Student: How does a nanobody grip a surface that mixes charged side chains, exposed backbone and greasy patches? That is the problem at this site on ribonuclease VapC from an Actinomycetes bacterium.

Target: MIIYCDSSVLLKRVLDEAGAAEFRSQFQGFIDGGTALATSALGELEVSRVCRRHFGDEGLEDARAALEDIAIMAVSDAILRNAADIPHRHLRSADAIHVASAFTLRADLVLTEDRQMRTACEELGLPVG

Starting nanobody: QVQLQESGGGLVQPGGSLRLSCAASGLTFSDYRMSWYRQAPGKERELVATTSSSGRITQYADSVKGRFTISRDNAKNTVSLQMNSLKPEDTAVYYCNLGGYPDGKISFYWGQGTQVTVSS

A model of the two together, with the target as the first chain:
């Protein structure tokens, strides 16, 4: 099983938010079950930028922790072209890159806490959790 | 050339059942996630059920959970939707949709639709 994670769910591994402990337990269940977990270089960037904003220079350690056990795929020119061509009127550019990456990876599931990303996945027929 | 053909629609009374089928040619089914959408008159098309390319994950619209079952058969290049306990609100044209990444391009294919009418 292959799961694509955007930055919103990866950040729940390191940010002290409501429901974080329950989410971390569920996430560990995927790891223990031998699930292939992935994000893109965009997801890595987004995690790193948020961690630096929240934690300052120490944020690199938190970003590393958020990305632990996560495969990171490149954002190739092909992914960018495919993202541009996704037939969805209201898809923001970052979300389009995440969706294109999930399709390229043949992900079984997209994990996200972002409402717009969740709606886009439903409208494009991608399973979303 | 990719072609999708839905079948199995028709008129049924409330509480009845139908089984929709979608057959595809010109592609390798295992490369695609498979979905059923529906569109009622005057409404937006909505996702009804979806299954991942591997078949490991399925999801349903809240309005059909427990009543509808999506299944895929990659050997026969078909996806099916078993619809039980049908309600008038299920009246729509149902569309098969495939989305995937078979050869370096993300591609989406739509069937022509099959009418489902649930009426007394």
């Amino acid at each position: 099983m292959i799961i694509y994670c955007d930055s919103s769910v990866l950040l729940k591994r390191v940010l002290d938010e409501a429901g974080a402990a329950e989410f971390r337990s569920q996430f560990q269940g995927f790891i223990d079950g031998g699930t292939a977990l992935a994000t893109s270089a965009l997801g890595e960037l987004e995690v790193s930028r948020v961690c630096r904003r929240h934690f300052g220079d120490e944020g690199l350690e938190d970003a590393r922790a958020a990305l632990e056990d996560i495969a990171i795929m490149a954002v190739s020119d092909a992914i960018l072209r495919n993202a541009a061509d996704i037939p969805h009127r209201h898809l923001r550019s970052a979300d389009a890159i995440h969706v294109a990456s999930a399709f390229t990876l043949r992900a079984d599931l997209v994990l996200t806490e972002d409402r717009q990303m969740r709606t886009a996945c439903e409208e494009l027929g991608l399973p979303v959790g | 050339q990719v072609q999708l053909q839905e079948s199995g629609g028709g008129l049924v009374q409330p509480g009845g059942s139908l089984r929709l089928s979608c057959a595809a040619s010109g592609l390798t089914f295992s490369d695609y996630r498979m979905s059923w959408y529906r569109q009622a008159p005057g409404k937006e098309r909505e996702l009804v059920a979806t299954t991942s390319s591997s078949g490991r994950i399925t999801q349903y619209a809240d309005s059909v959970k427990g009543r509808f079952t999506i299944s895929r058969d990659n050997a026969k290049n078909t996806v099916s939707l078993q619809m039980n306990s049908l309600k008038p609100e299920d009246t729509a044209v149902y569309y098969c949709n495939l989305g995937g990444y078979p050869d370096g391009k993300i591609s989406f294919y739509w069937g022509q639709g099959t009418q489902v009418t649930v009426s007394s």

Tutor: Polar groups that lose their water need new partners, while nonpolar patches need a close fit. The structures and outcomes here are all predictions, and none of these binders has been made or assayed. Numbering is sequential along each chain, not by an antibody scheme. Each trial is compared with the baseline, the best design so far.

Student: What does M34S do? The binder's M34, in CDR1, has no lasting target contact.

Tutor: Predicted binding is about the same, so the baseline stays. Serine doesn't engage the target either.

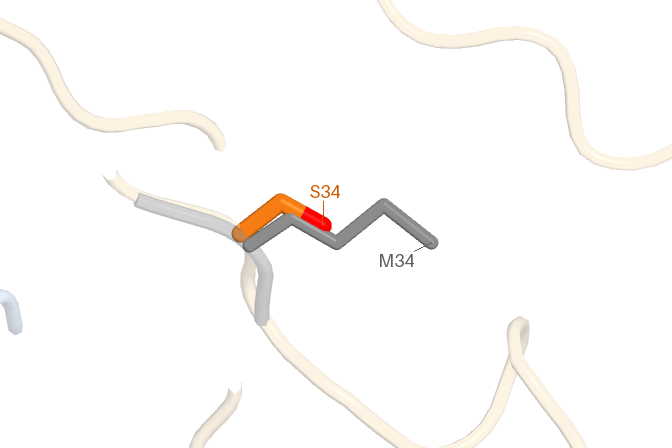
M34S, with the old side chain gray and the new one orange; target residues, otherwise blue, are too distant to appear. Each close-up shows one of several predicted models, with close polar atoms joined by dashes; a bond that most other predictions lack is treated as absent in the text.

Student: And S52I? In CDR2, S52 hydrogen-bonds to the target's D108.

Tutor: It underperforms badly in silico, with no reliable binding pose. Isoleucine probably crowds the carboxylate while denying it a hydrogen bond.

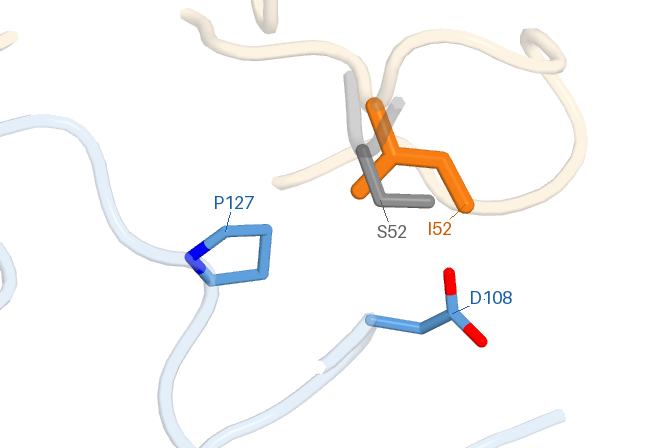
S52I beside target D108 and P127.

Student: What about S53G+G100T+I106T? S53 grazes target R106, and G100 grazes F103. I106 rests against target N82, A100 and F103, with a backbone hydrogen bond to N82.

Tutor: Predicted binding is far weaker, and the complex is uncertain. Threonine at 106 may cover that largely nonpolar patch poorly, but no single mutation can be blamed.

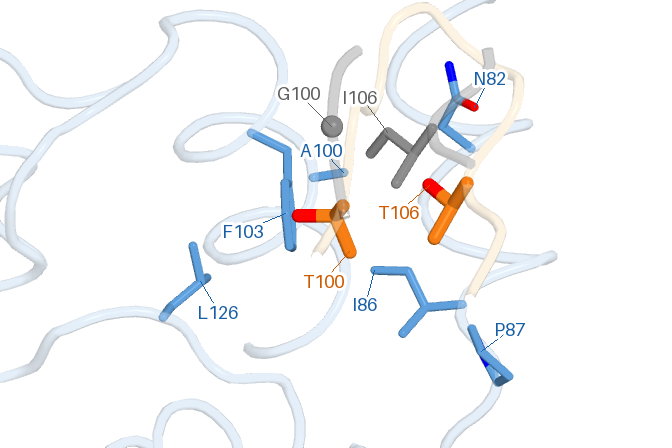
I106T+G100T laid onto the baseline pose, near target N82, A100 and F103.

Student: S30E changes a serine that only brushes the target's R106. What happens?

Tutor: It is level with the baseline by the score. The glutamate finds no steady partner, so a nearby opposite charge doesn't guarantee a salt bridge.

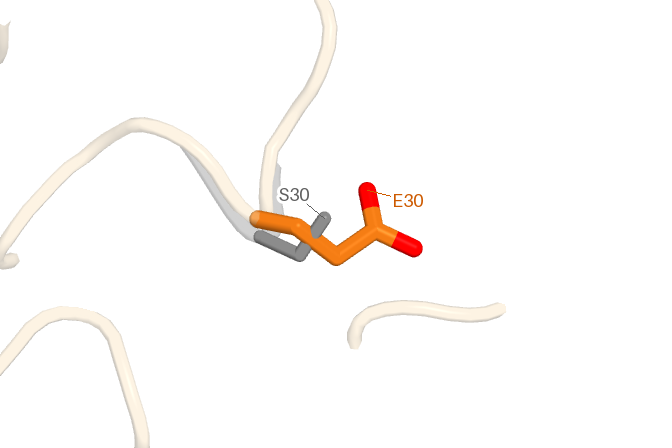
S30E, with no target residue near enough to draw.

Student: How about S52D+G99Y+F108L? S52 bonds to target D108, G99 skims F103, and F108 lies against P87, F103 and L124.

Tutor: This is expected to be a much weaker binder, and it has no dependable pose. Aspartate could repel D108, tyrosine could lack room, and leucine could underfill the phenylalanine's space. The trial can't separate these effects.

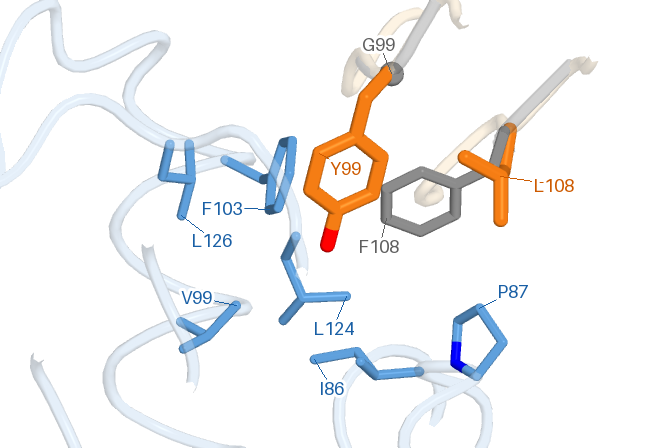
F108L+G99Y laid onto the baseline pose, near target P87, F103 and L124.

Student: The binder's S54 also hydrogen-bonds to target D108. What does S54N give?

Tutor: The modelled interaction gets weaker. Asparagine hardly reaches D108, S52 loses its own bond to it, and binder R56 leaves target M1. The longer side chain seems to unsettle its neighbours in the loop.

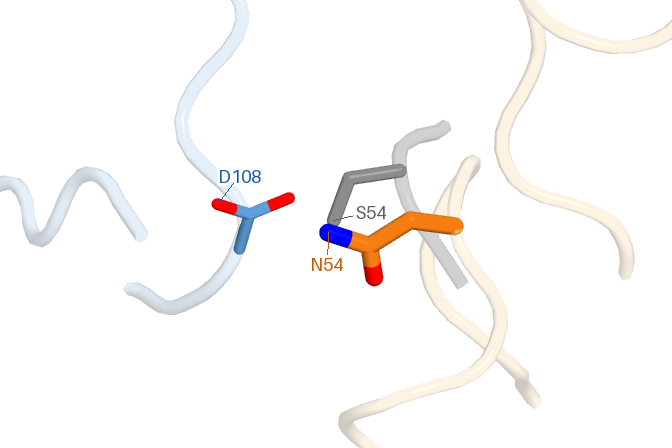
S54N beside target D108.

Student: And R56M? That CDR2 arginine leans on the target's M1 and D108.

Tutor: It outperforms the baseline in silico and is carried forward. Methionine touches only M1. The arginine has no salt bridge to D108 in the model, so an uncharged side chain may offer similar packing at a lower cost of shedding water.

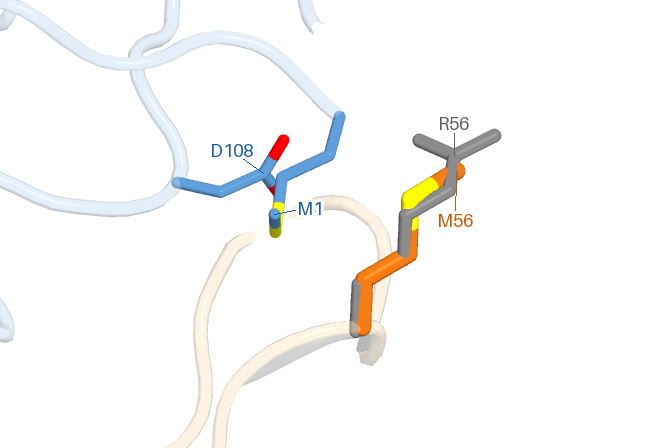
R56M beside target M1 and D108.

Student: With R56M in place, what does M34S do? M34 still has no steady target partner.

Tutor: Predicted binding is again essentially unchanged, and the mutation isn't kept. S34 stays out of the interface, although the binder's framework residue L47 gains contact with target G125.

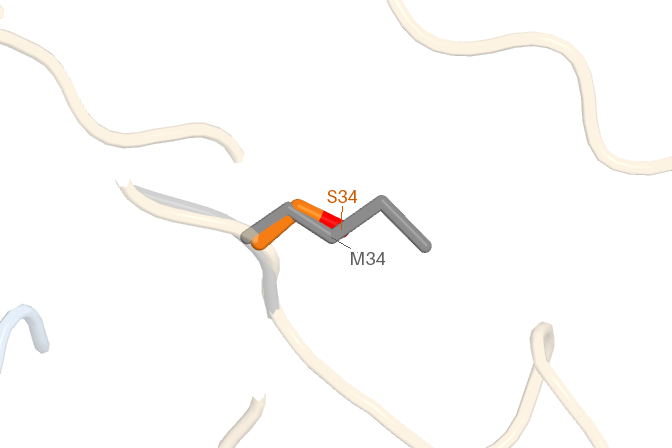
M34S, with no target residue within drawing range.

Student: What about S54P, at the serine bonded to target D108?

Tutor: It is far inferior by the score. Proline sits against D108 but cannot donate a hydrogen bond, and it may distort the loop. As with asparagine, the lost bond is a likely cause.

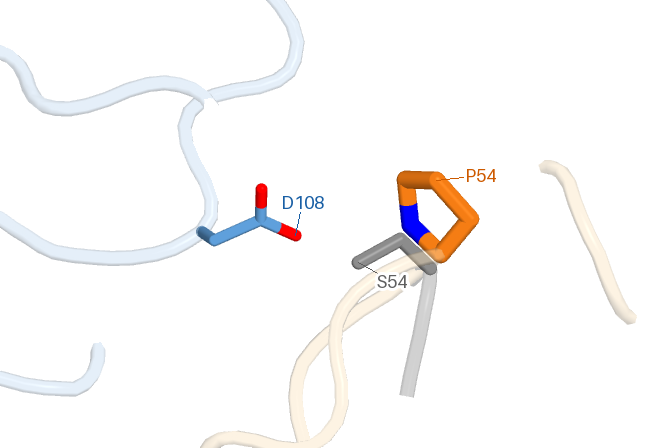
S54P beside target D108.

Student: In CDR1, R33 hydrogen-bonds to the backbone of target L124 and G125 and lies against G125. How does R33I fare?

Tutor: Predicted binding is stronger, so R33I joins R56M in the baseline. Isoleucine gives up those bonds and meets target F103, L126 and P127. Burying that nonpolar surface plausibly repays the loss.

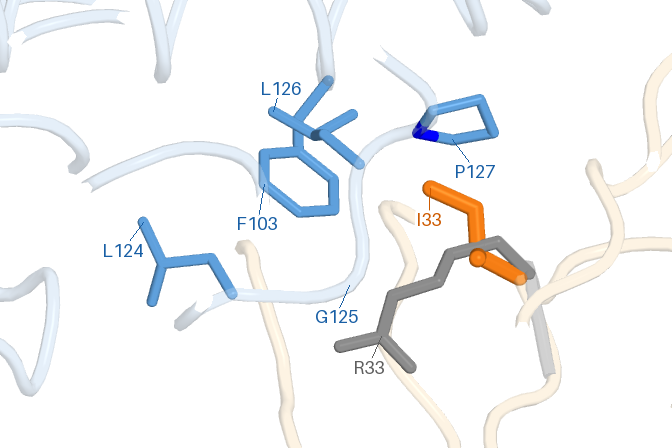
R33I among target F103, L124, G125, L126 and P127.

Student: And M56A, shortening the methionine that touches target M1?

Tutor: It performs about equally in silico, so M56 stays. Alanine contacts M1 and D108. This suggests that the earlier gain owes more to removing arginine than to adding methionine.

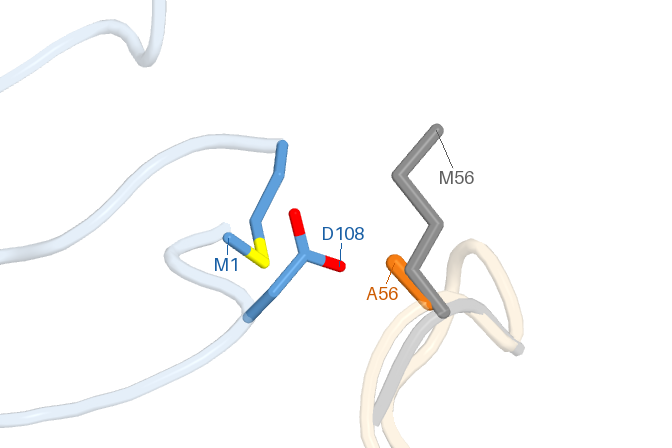
M56A beside target M1 and D108.

Student: What of D31Q+S54K+G99E? D31 forms a salt bridge with target R106, S54 bonds to D108, and G99 lightly touches F103.

Tutor: The modelled interaction gets much weaker, with no trustworthy placement of the binder. Lysine's charge might seem to suit D108, but the other replacements of S54 also fare poorly. Losing the salt bridge or putting a carboxylate beside F103 could contribute too.

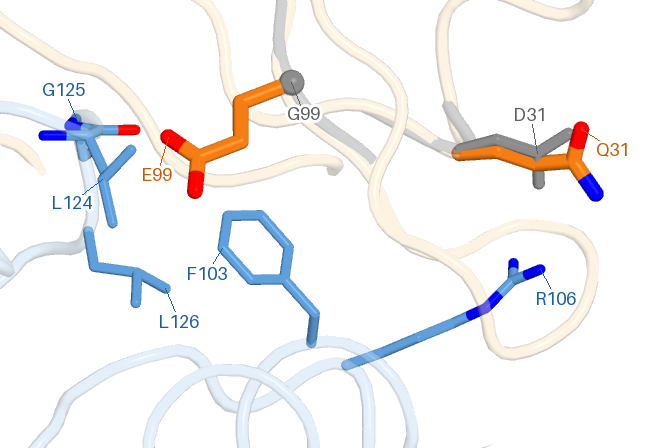
G99E+D31Q laid onto the baseline pose, near target F103, R106 and L124.

Student: Q59 rests on the target's P127 and hydrogen-bonds to the backbone of V128. What does Q59H do?

Tutor: It is expected to be a far weaker binder. Yet histidine keeps both interactions, so the contacts don't explain the drop.

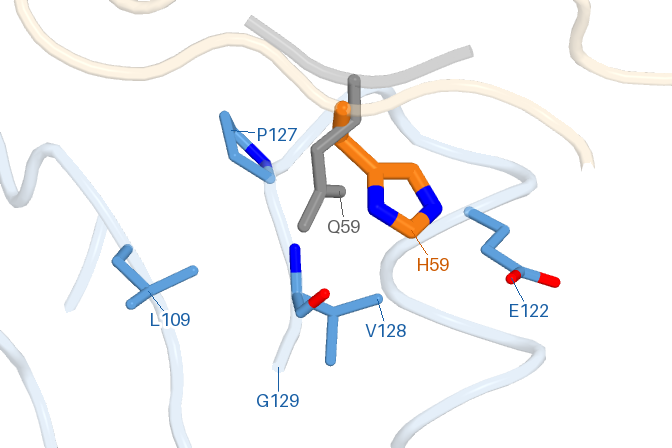
Q59H near target E122, P127 and V128.

Student: And I57L+Q59F+P102Q? I57 nestles among target M1, D108, L109 and P127. Q59 engages P127 and V128, and P102 just reaches R106.

Tutor: It underperforms by a wide margin in silico, leaving the pose unresolved. Phenylalanine's side chain cannot make glutamine's hydrogen bond, which may matter, but the other mutations could be as responsible.

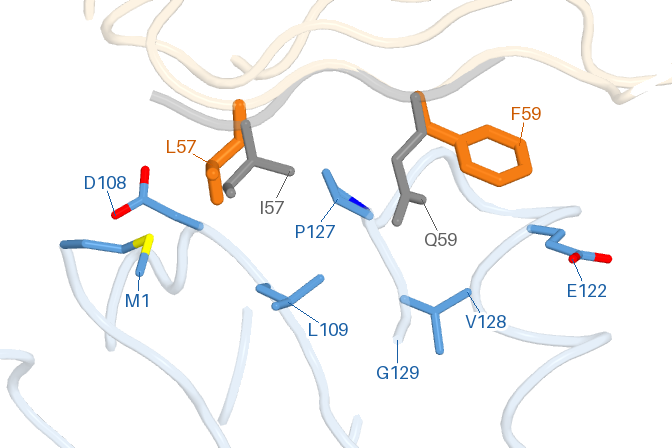
I57L+Q59F laid onto the baseline pose, near target M1, D108, L109, P127 and V128.

Student: How about I33T? I33 touches target F103, L126 and P127.

Tutor: Predicted binding is weaker. Threonine retains only P127. It is probably too small and polar to cover the patch as isoleucine does, and too short to reach arginine's backbone partners.

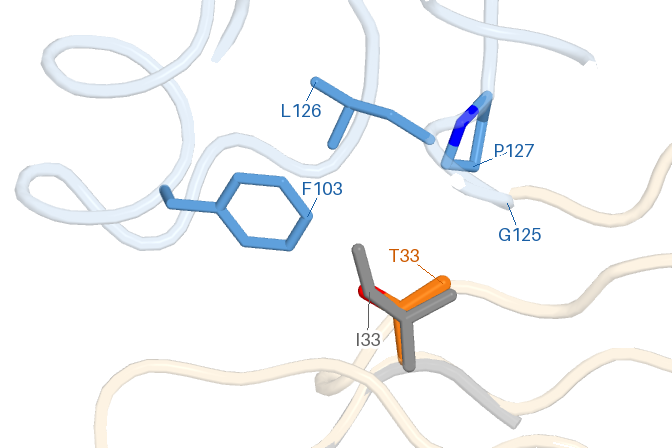
I33T near target F103, L126 and P127.

Student: What happens with D31Y, at the salt bridge to target R106?

Tutor: The modelled interaction holds about steady, and D31 stays. Tyrosine lies against R106, so contact between ring and arginine may make up for the lost charge pair.

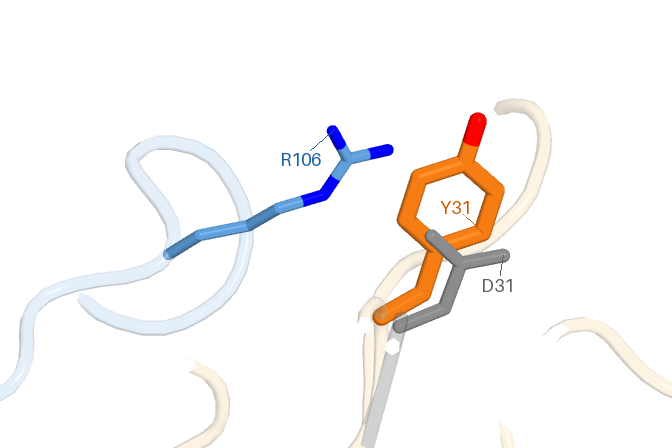
D31Y beside target R106.

Student: And K105T? That CDR3 lysine makes only glancing contact with target N82.

Tutor: It roughly ties by the score and isn't adopted. Threonine's contact with N82 is just as marginal, which may be why little changes.

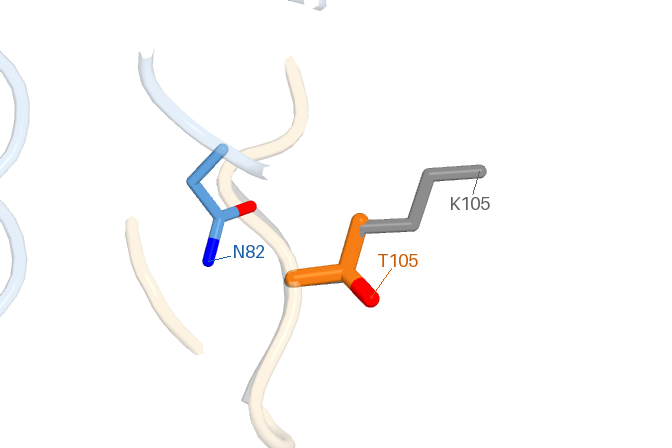
K105T beside target N82.

Student: What about I33R+M34S+P102G? I33 covers target F103, L126 and P127, M34 has no regular partner, and P102 brushes R106.

Tutor: It is superior by the score and becomes the baseline. R33 again bonds to the backbone of target L124 and G125, while S34 and G102 make no steady contact. Binder D31 adds packing against R106, as do L47 and T50 against G125. Binder Y37 loses a bond to the E122 backbone and its packing with E123, and Y101 leaves F103.

Since M34S alone is neutral and isoleucine beats arginine earlier, glycine at 102 may help by letting CDR3 settle differently. But P102G is never tried alone, so the credit belongs to the combination.

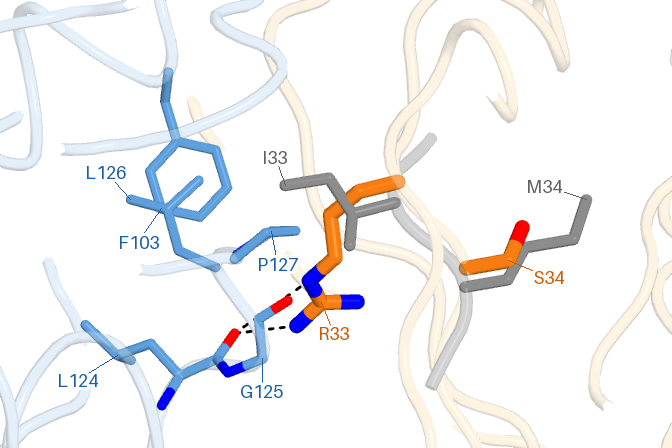
I33R+M34S near target F103, L124, G125, L126 and P127.

Student: Which design is best overall?

Tutor: That one, which differs from the start by M34S+R56M+P102G. Its predicted binding is far stronger than the starting design's, and its interface is modelled with confidence.

Final nanobody: QVQLQESGGGLVQPGGSLRLSCAASGLTFSDYRSSWYRQAPGKERELVATTSSSGMITQYADSVKGRFTISRDNAKNTVSLQMNSLKPEDTAVYYCNLGGYGDGKISFYWGQGTQVTVSS

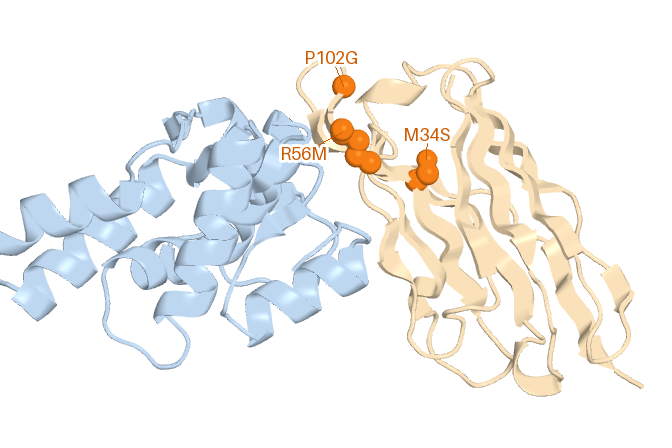
The final complex, with the target pale blue, the binder pale orange and side chains that differ from the start as orange spheres.

Student: So what does this target want from a binder?

Tutor: The predictions favor small hydrogen-bond donors at binder positions 52 and 54, where serines meet target D108, and glutamine at 59, facing the V128 backbone. They prefer uncharged methionine or alanine to arginine at 56. Position 33 can use arginine to bond to the target's backbone or isoleucine to cover the adjacent nonpolar patch. At 31, either aspartate or tyrosine suits target R106.

The best model also keeps hydrophobic I57 against target P127, and I106 and F108 around target F103, though these are only ever changed alongside other positions. Positions 30, 34 and 105 tolerate the mutations tried, even if K105 pairs with target D85 in the final model.

The predictions argue against replacing the serines that hold D108, against histidine at 59 and against threonine at 33. More tentatively, since the evidence comes from combined mutations, they discourage enlarging the binder's G99 or G100 beside target F103.